# Nanobody variants against an IclR family transcriptional regulator from Halobacteria

Target sequence: MSRDEAENGDSRPRSPTIKSVETSLEIVDELQARDGARVSELAEAIGKSKGTIHKHLITLLKHDYVVKSGGEYRIGLRFLDIGGYALHQIEGRQYIEPKIRELADLTGETVQFSVEQRGRCVILGRKAGQKGVFSRARVGKRFYMHQVAGGKAILANLPDEHVREIVSRHGLPAATDATITNETVLFEELETVRERGYAFNIDESTRGLHAVGVPLMGPDGEIFGAFAVAGPSHRMRGEQFKDEIPNTVRSVVNELELNLAHS

Starting nanobody, numbered sequentially along the chain: QLQLVESGGGLVQAGGSMRLSCAASGTSSSYIMGWHRQAPGKQRELVARIIIDYTKYDDSVKGRFTISRDNTKNTVYLQMNSLKVEDTAVYYCAAAQFFSSLNEGNVAYWGQGTQVTVSS

In silico complex, binder last:
């Protein structure tokens, strides 16, 4: 990637990296995205020779990050050990999980709680309600902040300079034709979110998915994260989507904020 | 930027009690707060932590030490009872972001430390 492309739209870091490590991480990402893959599929997807890909796979296999069966490679369980360690180090989730359950029960939809880490929206807790559809979203799943209601709720409550750093780091990639991909348009949206007190995702991350995102504010007014309630567009519409769900989520979040302030 | 200032350290006889205080320069209730200690020639170790009203202690101090906070004063306390010679250390107040931890590498703000010396 050229210096001009980085300045014009790609905010990726310019510091030198180790190319072979980048290739290994790309392989891991492809194995996750494809739910397993053969060497030839990885070589084509990544644009490297089969021999190069195979050397990386042997390394990942040696260290238990991948497993092999019948010529196909898949993500290994060593990543679960690392992920479990990371999750157990996160404190404060005990205050969030009851509210996720309550919101899932009240709305019948899928509820998530997310935080910002290095400019990404990361799920820390999740529950599907009675009407909730099966979803591949999981604890640890990362989203671009601008594409999701929880992410926009968080961005709206960050200093503008921090938002610009996030945009510089990650850009505003499109997920759908409804995704905000322009920084000026994003700041206009965030102003609306700030005034309203919550965010909407209307087909912006996935066609047919609508969500409401409500920020969780700490006792000193700093942003802690956001709750999001998501469901299919045919249920997430009209007064239920525009007023009832946002008011329900805000009521539960306001109660939590009071409890955090008075402990 | 949060600044942390410890006080209350000093010399105490084994079996005695002491209370450390950590005054924060701003609102501390948004942080995981706690205490590390460092004995001579040893690494820092996490002693106690508090997040909102949930507390956790190192096994070596359970039942003897109590962490608490007063959000109106932006102050965190460590009540140390039944002190032992091995509790001798510099005690550091620490703060970490909510949804993080007080493991040494995740600490966002450190105090300057206060010396606790337990004599036999």
């Amino acid at each position: 990637m050229s210096r001009d492309e980085a300045e014009n739209g790609d905010s990726r870091p310019r510091s030198p990296t180790i190319k072979s490590v980048e290739t290994s991480l790309e392989i891991v990402d492809e194995l996750q995205a494809r739910d397993g893959a053969r060497v030839s599929e990885l070589a084509e997807a990544i644009g490297k020779s089969k021999g190069t890909i195979h050397k990386h796979l042997i390394t990942l296999l040696k260290h238990d990050y991948v497993v092999k069966s019948g010529g196909e490679y898949r993500i290994g369980l060593r990543f679960l050990d690392i992920g479990g360690y990371a999750l157990h180090q996160i404190e404060g989730r005990q205050y969030i999980e009851p509210k996720i359950r309550e919101l899932a029960d009240l709305t019948g939809e899928t509820v998530q709680f997310s935080v910002e880490q290095r400019g990404r929206c990361v799920i820390l807790g999740r529950k599907a309600g009675q009407k909730g559809v099966f979803s591949r979203a999981r604890v640890g799943k990362r989203f671009y902040m601008h594409q999701v209601a929880g992410g926009k709720a968080i961005l709206a409550n960050l200093p503008d300079e921090h938002v610009r750093e996030i945009v510089s780091r990650h850009g505003l990639p499109a997920a759908t034709d409804a995704t905000i991909t322009n920084e000026t348009v994003l700041f206009e949206e965030l102003e609306t979110v700030r005034e309203r007190g919550y965010a909407f995702n209307i087909d912006e991350s996935t066609r047919g998915l609508h969500a409401v995102g409500v920020p969780l504010m700490g006792p000193d007014g700093e942003i802690f994260g956001a709750f999001a309630v998501a469901g299919p567009s045919h249920r997430m519409r009209g007064e239920q989507f525009k007023d009832e769900i946002p008011n329900t989520v805000r009521s539960v979040v306001n109660e939590l904020e009071l409890n955090l302030a008075h402990s | 930027q949060l600044q942390l200032v410890e006080s209350g350290g000093g010399l105490v006889q084994a079996g005695g009690s002491m209370r450390l205080s950590c005054a924060a320069s701003g609102t501390s209730s948004s942080y995981i707060m706690g205490w590390h200690r460092q004995a001579p020639g040893k690494q820092r170790e996490l002693v106690a932590r508090i997040i909102i009203d949930y507390t956790k202690y190192d096994d070596s101090v359970k039942g003897r030490f109590t962490i608490s906070r007063d959000n109106t004063k932006n102050t965190v306390y460590l009540q140390m009872n039944s002190l032992k010679v091995e509790d001798t250390a510099v005690y550091y107040c620490a703060a970490a972001q909510f949804f993080s931890s007080l493991n040494e590498g995740n600490v966002a703000y450190w105090g300057q430390g206060t010396q606790v010396t337990v004599s036999s």

All structures and binding outcomes here are computed predictions, not measurements.

1. Asn103→Gly is a probable improvement in predicted binding. In the starting design, this CDR3 asparagine only grazes the target's Tyr85 and Gln89, and glycine makes no steady contact. Elsewhere, binder Ser30 gains packing and a backbone hydrogen bond with target Asp220, while binder Asn71 loses its hydrogen bond to target Ser263. The benefit may be indirect, with glycine letting the loop settle differently. This variant becomes the parent, the best design so far and the base for further mutations.

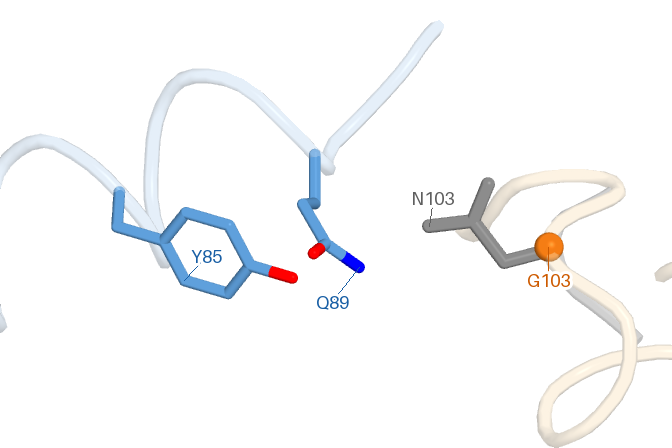
Asn103→Gly near target Tyr85 and Gln89, with the old side chain gray, the new residue orange and target residues blue. Dashes in these pictures mark polar contacts in a single prediction; the text counts only contacts that most of the models share.

2. It would seem that Arg49→Glu leaves predicted affinity far lower. In the parent, this CDR2 arginine lies against target Glu91 and forms a salt bridge with it. The variant cannot be placed reliably on the target, plausibly because an attractive charge pair becomes a repulsive one. Arg49 stays.

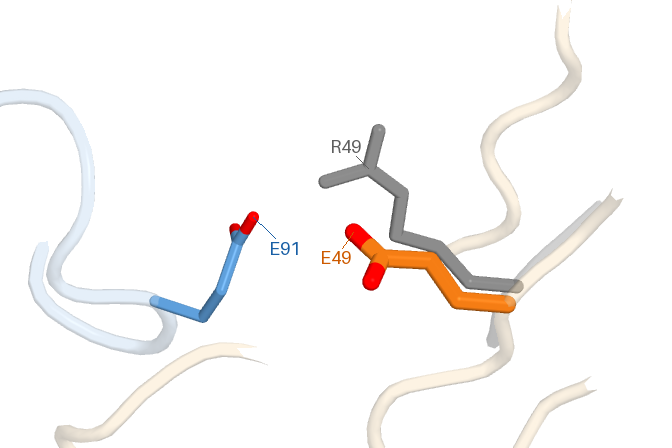
Arg49→Glu beside target Glu91.

3. The Leu102→Tyr variant probably binds much less strongly, by prediction. This CDR3 leucine only brushes target Glu91, yet with tyrosine no dependable complex emerges. The contacts do not explain the loss, and the parent keeps Leu102.

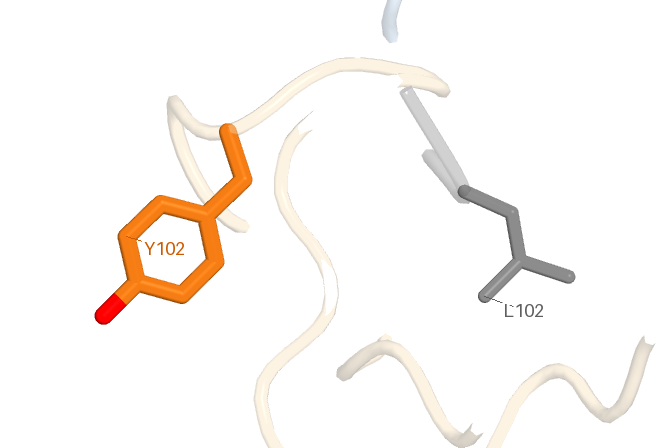
Leu102→Tyr overlaid on the parent's pose, with no target residue near enough to draw.

4. The Ser101→Pro variant is predicted to bind the target far worse. The CDR3 serine has only marginal contact with target Gln89 and Glu91, and the variant has no well-defined binding mode. Proline restricts the backbone and may distort neighboring binder residues Phe99 and Ser100, which hydrogen-bond to the Glu91 backbone in the starting design. Ser101 stays.

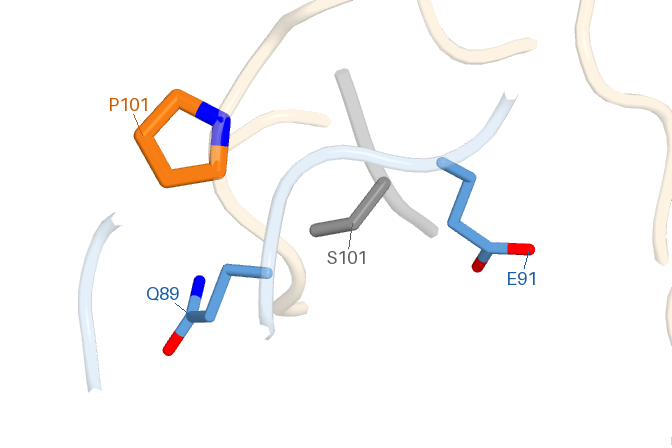
Ser101→Pro overlaid on the parent's pose, near target Gln89 and Glu91.

5. Phe99→Val is a probable large impairment in predicted binding. This CDR3 ring nestles among the target's Ile90, Gly92, Ile96, Phe113, Val115, Leu124 and Phe224, a hydrophobic pocket between helix and strands. With valine, the nanobody's placement becomes uncertain. Valine is also hydrophobic, but presumably too short to fill the pocket. The parent is unchanged.

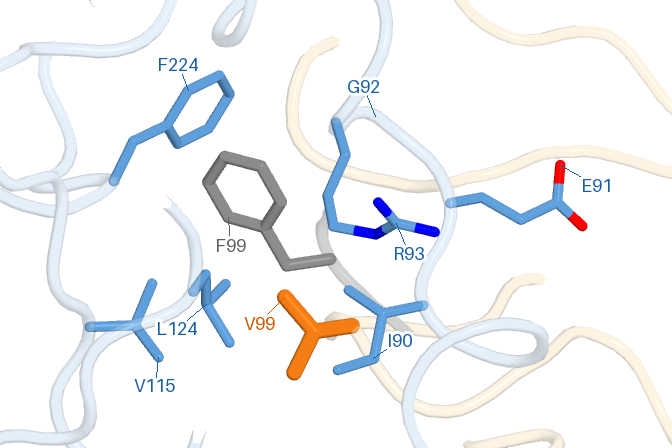
Phe99→Val overlaid on the parent's pose, among target residues including Ile90, Val115, Leu124 and Phe224.

6. It would seem that Ser29→His leaves predicted affinity higher. The parent's CDR1 serine hydrogen-bonds to target Asp220. Histidine bonds to Asp220 through its backbone, rests against target Pro219 and Ala261, and hydrogen-bonds to the backbone of target Leu260. Binder Ser30 also gains contact with Pro219. The larger polar ring likely helps by bridging the Asp220 loop and the helix near the end of the target chain. This variant becomes the parent.

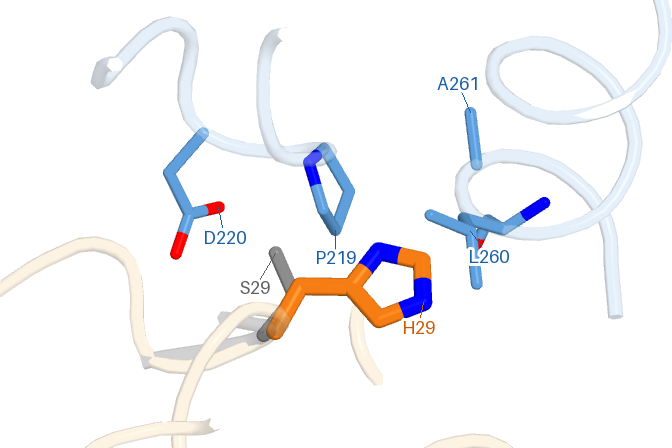
Ser29→His with target Pro219, Asp220, Leu260 and Ala261.

7. The Thr27→Lys variant probably binds more strongly, as modelled. Both side chains at this CDR1 position lie against target Asp220, so the contacts do not explain the gain. A positive charge may suit this acidic loop, although no salt bridge appears. Lys27 is carried forward.

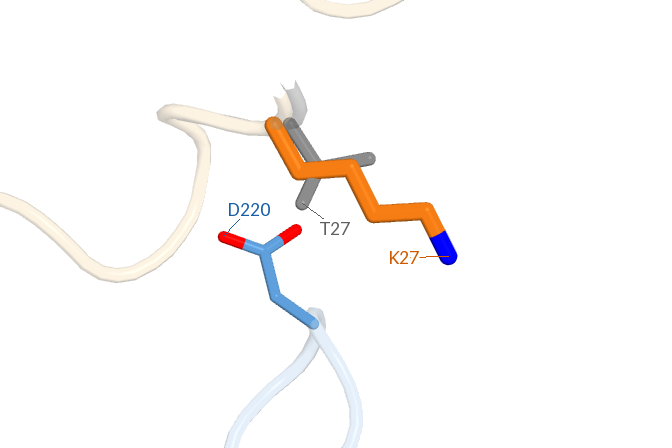
Thr27→Lys beside target Asp220.

8. The Ile51→Phe variant is expected to bind the target worse. The CDR2 isoleucine contacts target Glu91 and Tyr95, with a backbone hydrogen bond to the latter. Phenylalanine keeps these and reaches target Gly92 and Phe224. However, among other shifts, binder Phe98 loses its backbone hydrogen bond to Gly92 and its packing against Gly92 and Tyr95. The new ring appears to gain its contacts at a neighbor's expense. Ile51 stays.

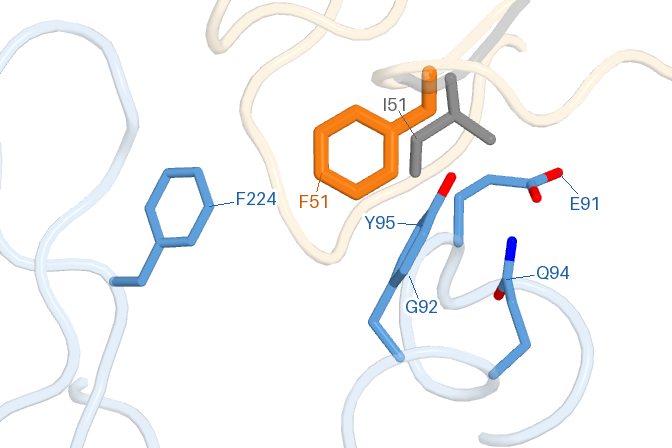
Ile51→Phe with target Glu91, Gly92, Gln94, Tyr95 and Phe224.

9. His29→Thr is a probable large impairment in computed binding. Threonine only skims target Pro219 and gives up histidine's contacts with target Asp220, Leu260 and Ala261. Binder Ser30 also loses packing and its backbone hydrogen bond to Asp220. New backbone hydrogen bonds from binder Lys27 and Phe99 apparently do not compensate. Like serine, threonine seems too short to span loop and helix. The parent keeps His29.

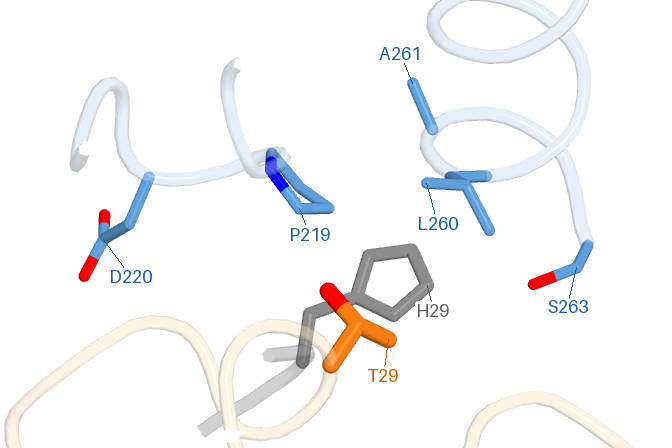
His29→Thr with target Pro219, Asp220, Leu260, Ala261 and Ser263.

10. It would seem that Ile52→Tyr leaves predicted affinity much lower. In the parent, this CDR2 isoleucine sits against target Tyr95 and Leu260. The variant gives no trustworthy bound arrangement, perhaps because the space is too tight for a long, rigid aromatic side chain. The mutation is dropped.

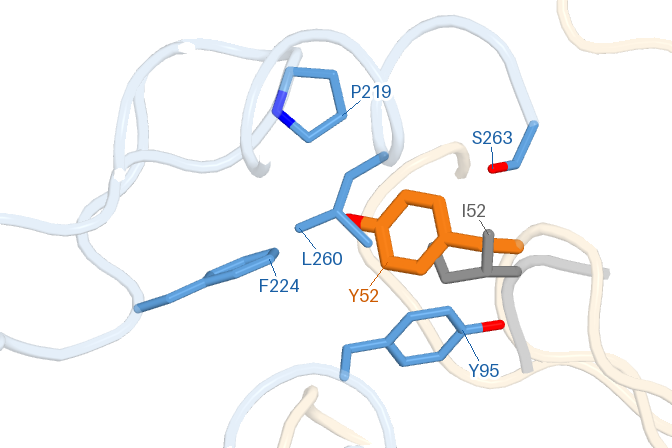
Ile52→Tyr with target Tyr95, Pro219, Phe224, Leu260 and Ser263.

11. The Phe99→Tyr variant probably binds far less strongly, as modelled. Only a hydroxyl is added to the ring in the target's hydrophobic pocket, yet the complex is no longer predicted with confidence. The hydroxyl may crowd the pocket or be buried without a hydrogen-bond partner. Together with the valine trial, this suggests a close fit to phenylalanine, which stays.

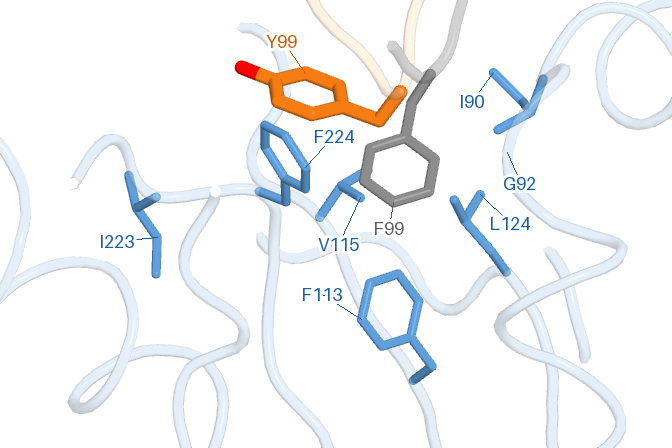
Phe99→Tyr among target residues including Ile90, Phe113, Val115, Leu124 and Phe224.

12. The Ile52→Leu variant is predicted to bind the target about as well as the parent. Leucine keeps the contacts with target Tyr95 and Leu260 and adds Ser263, while binder His29 moves its hydrogen bond from the Leu260 backbone to that of Ser263. The site seems to accept either aliphatic shape at this size. With no clear gain, Ile52 stays.

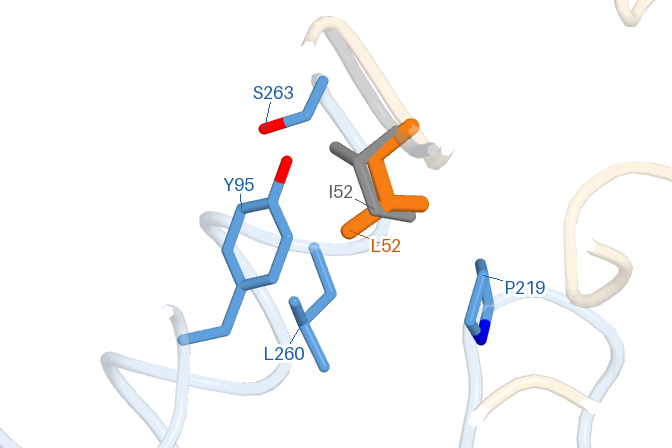
Ile52→Leu with target Tyr95, Pro219, Leu260 and Ser263.

13. Ser30→Glu is a probable large impairment in predicted binding. This CDR1 serine tucks against target Pro219, Asp220 and Phe224 and hydrogen-bonds with Asp220 and Glu222. With glutamate, no convincing complex forms in the model. A longer, negative side chain would likely disrupt those bonds and repel both acidic residues. The parent is unchanged.

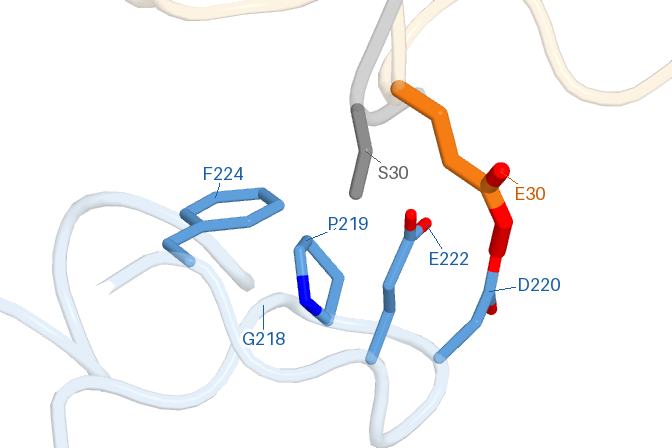
Ser30→Glu with target Gly218, Pro219, Asp220, Glu222 and Phe224.

14. It would seem that Asp53→Ile leaves predicted affinity lower. The CDR2 aspartate touches target Ser263 and hydrogen-bonds to target Tyr95 through its side chain. Isoleucine still touches Ser263 but bonds to Tyr95 only through its backbone. Binder Phe98 also loses its Tyr95 contact and its backbone hydrogen bond to target Gly92. The polar side chain may help hold Tyr95 in position, and Asp53 is retained.

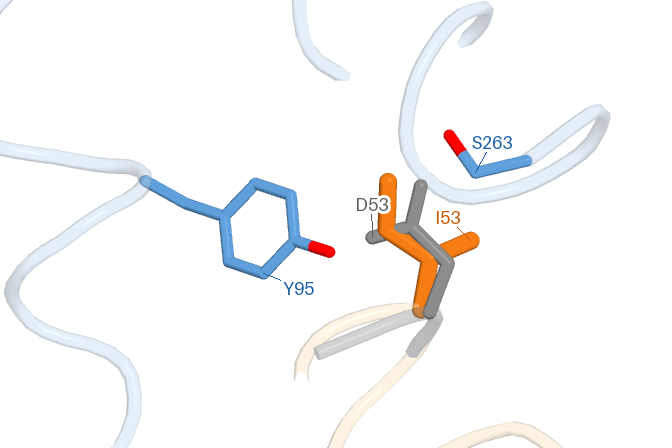
Asp53→Ile with target Tyr95 and Ser263.

15. The Ile32→Tyr variant probably binds much less strongly, by prediction. This CDR1 isoleucine leans on target Glu91, and the variant has no reliable placement. A bulky ring may crowd Glu91, which also engages binder Arg49 and Ser100. Ile32 stays.

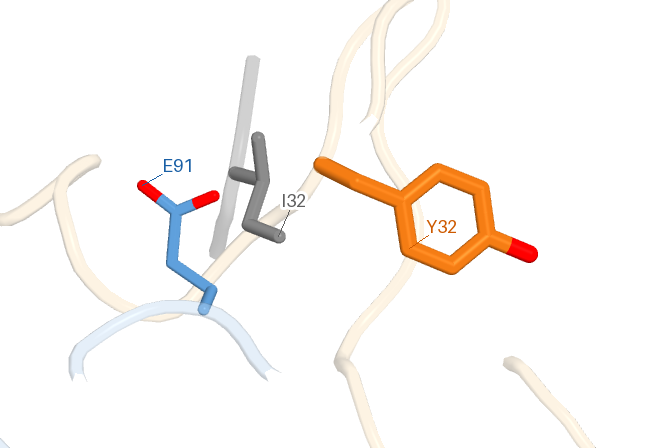
Ile32→Tyr beside target Glu91.

The best design overall is Thr27→Lys + Ser29→His + Asn103→Gly. It is predicted to bind far better than the starting nanobody, with moderate confidence in the modelled interface.

Final sequence: QLQLVESGGGLVQAGGSMRLSCAASGKSHSYIMGWHRQAPGKQRELVARIIIDYTKYDDSVKGRFTISRDNTKNTVYLQMNSLKVEDTAVYYCAAAQFFSSLGEGNVAYWGQGTQVTVSS

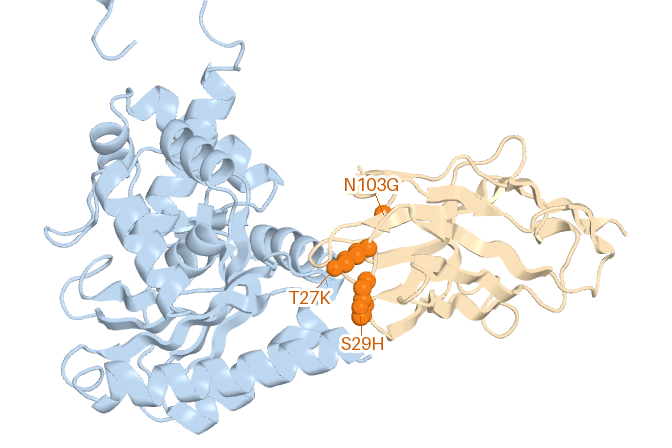
The whole final complex, with the target pale blue, the binder pale orange and the side chains that differ from the start as orange spheres.

Against this target, the predictions favor phenylalanine at binder position 99, filling the hydrophobic pocket around target Phe113, Val115 and Leu124. Beside it, target Glu91 is best served by a positive Arg49, a compact Ile32 and the backbone of Ser100. Around target Tyr95, they favor isoleucine at binder position 51, isoleucine or leucine at 52 and a hydrogen-bonding aspartate at 53, with room left for Phe98. At the target's acidic Asp220 loop, they favor lysine at binder position 27, a histidine at 29 that reaches the nearby helix, and a small, hydrogen-bonding serine at 30.

The predictions argue against negative charge at binder positions 30 and 49, aromatic bulk at 32, 51 and 52, and a shorter or hydroxyl-bearing side chain at 99. CDR3 positions at the edge of the interface matter too: glycine is favored over asparagine at 103, while proline at 101 and tyrosine at 102 are disfavored.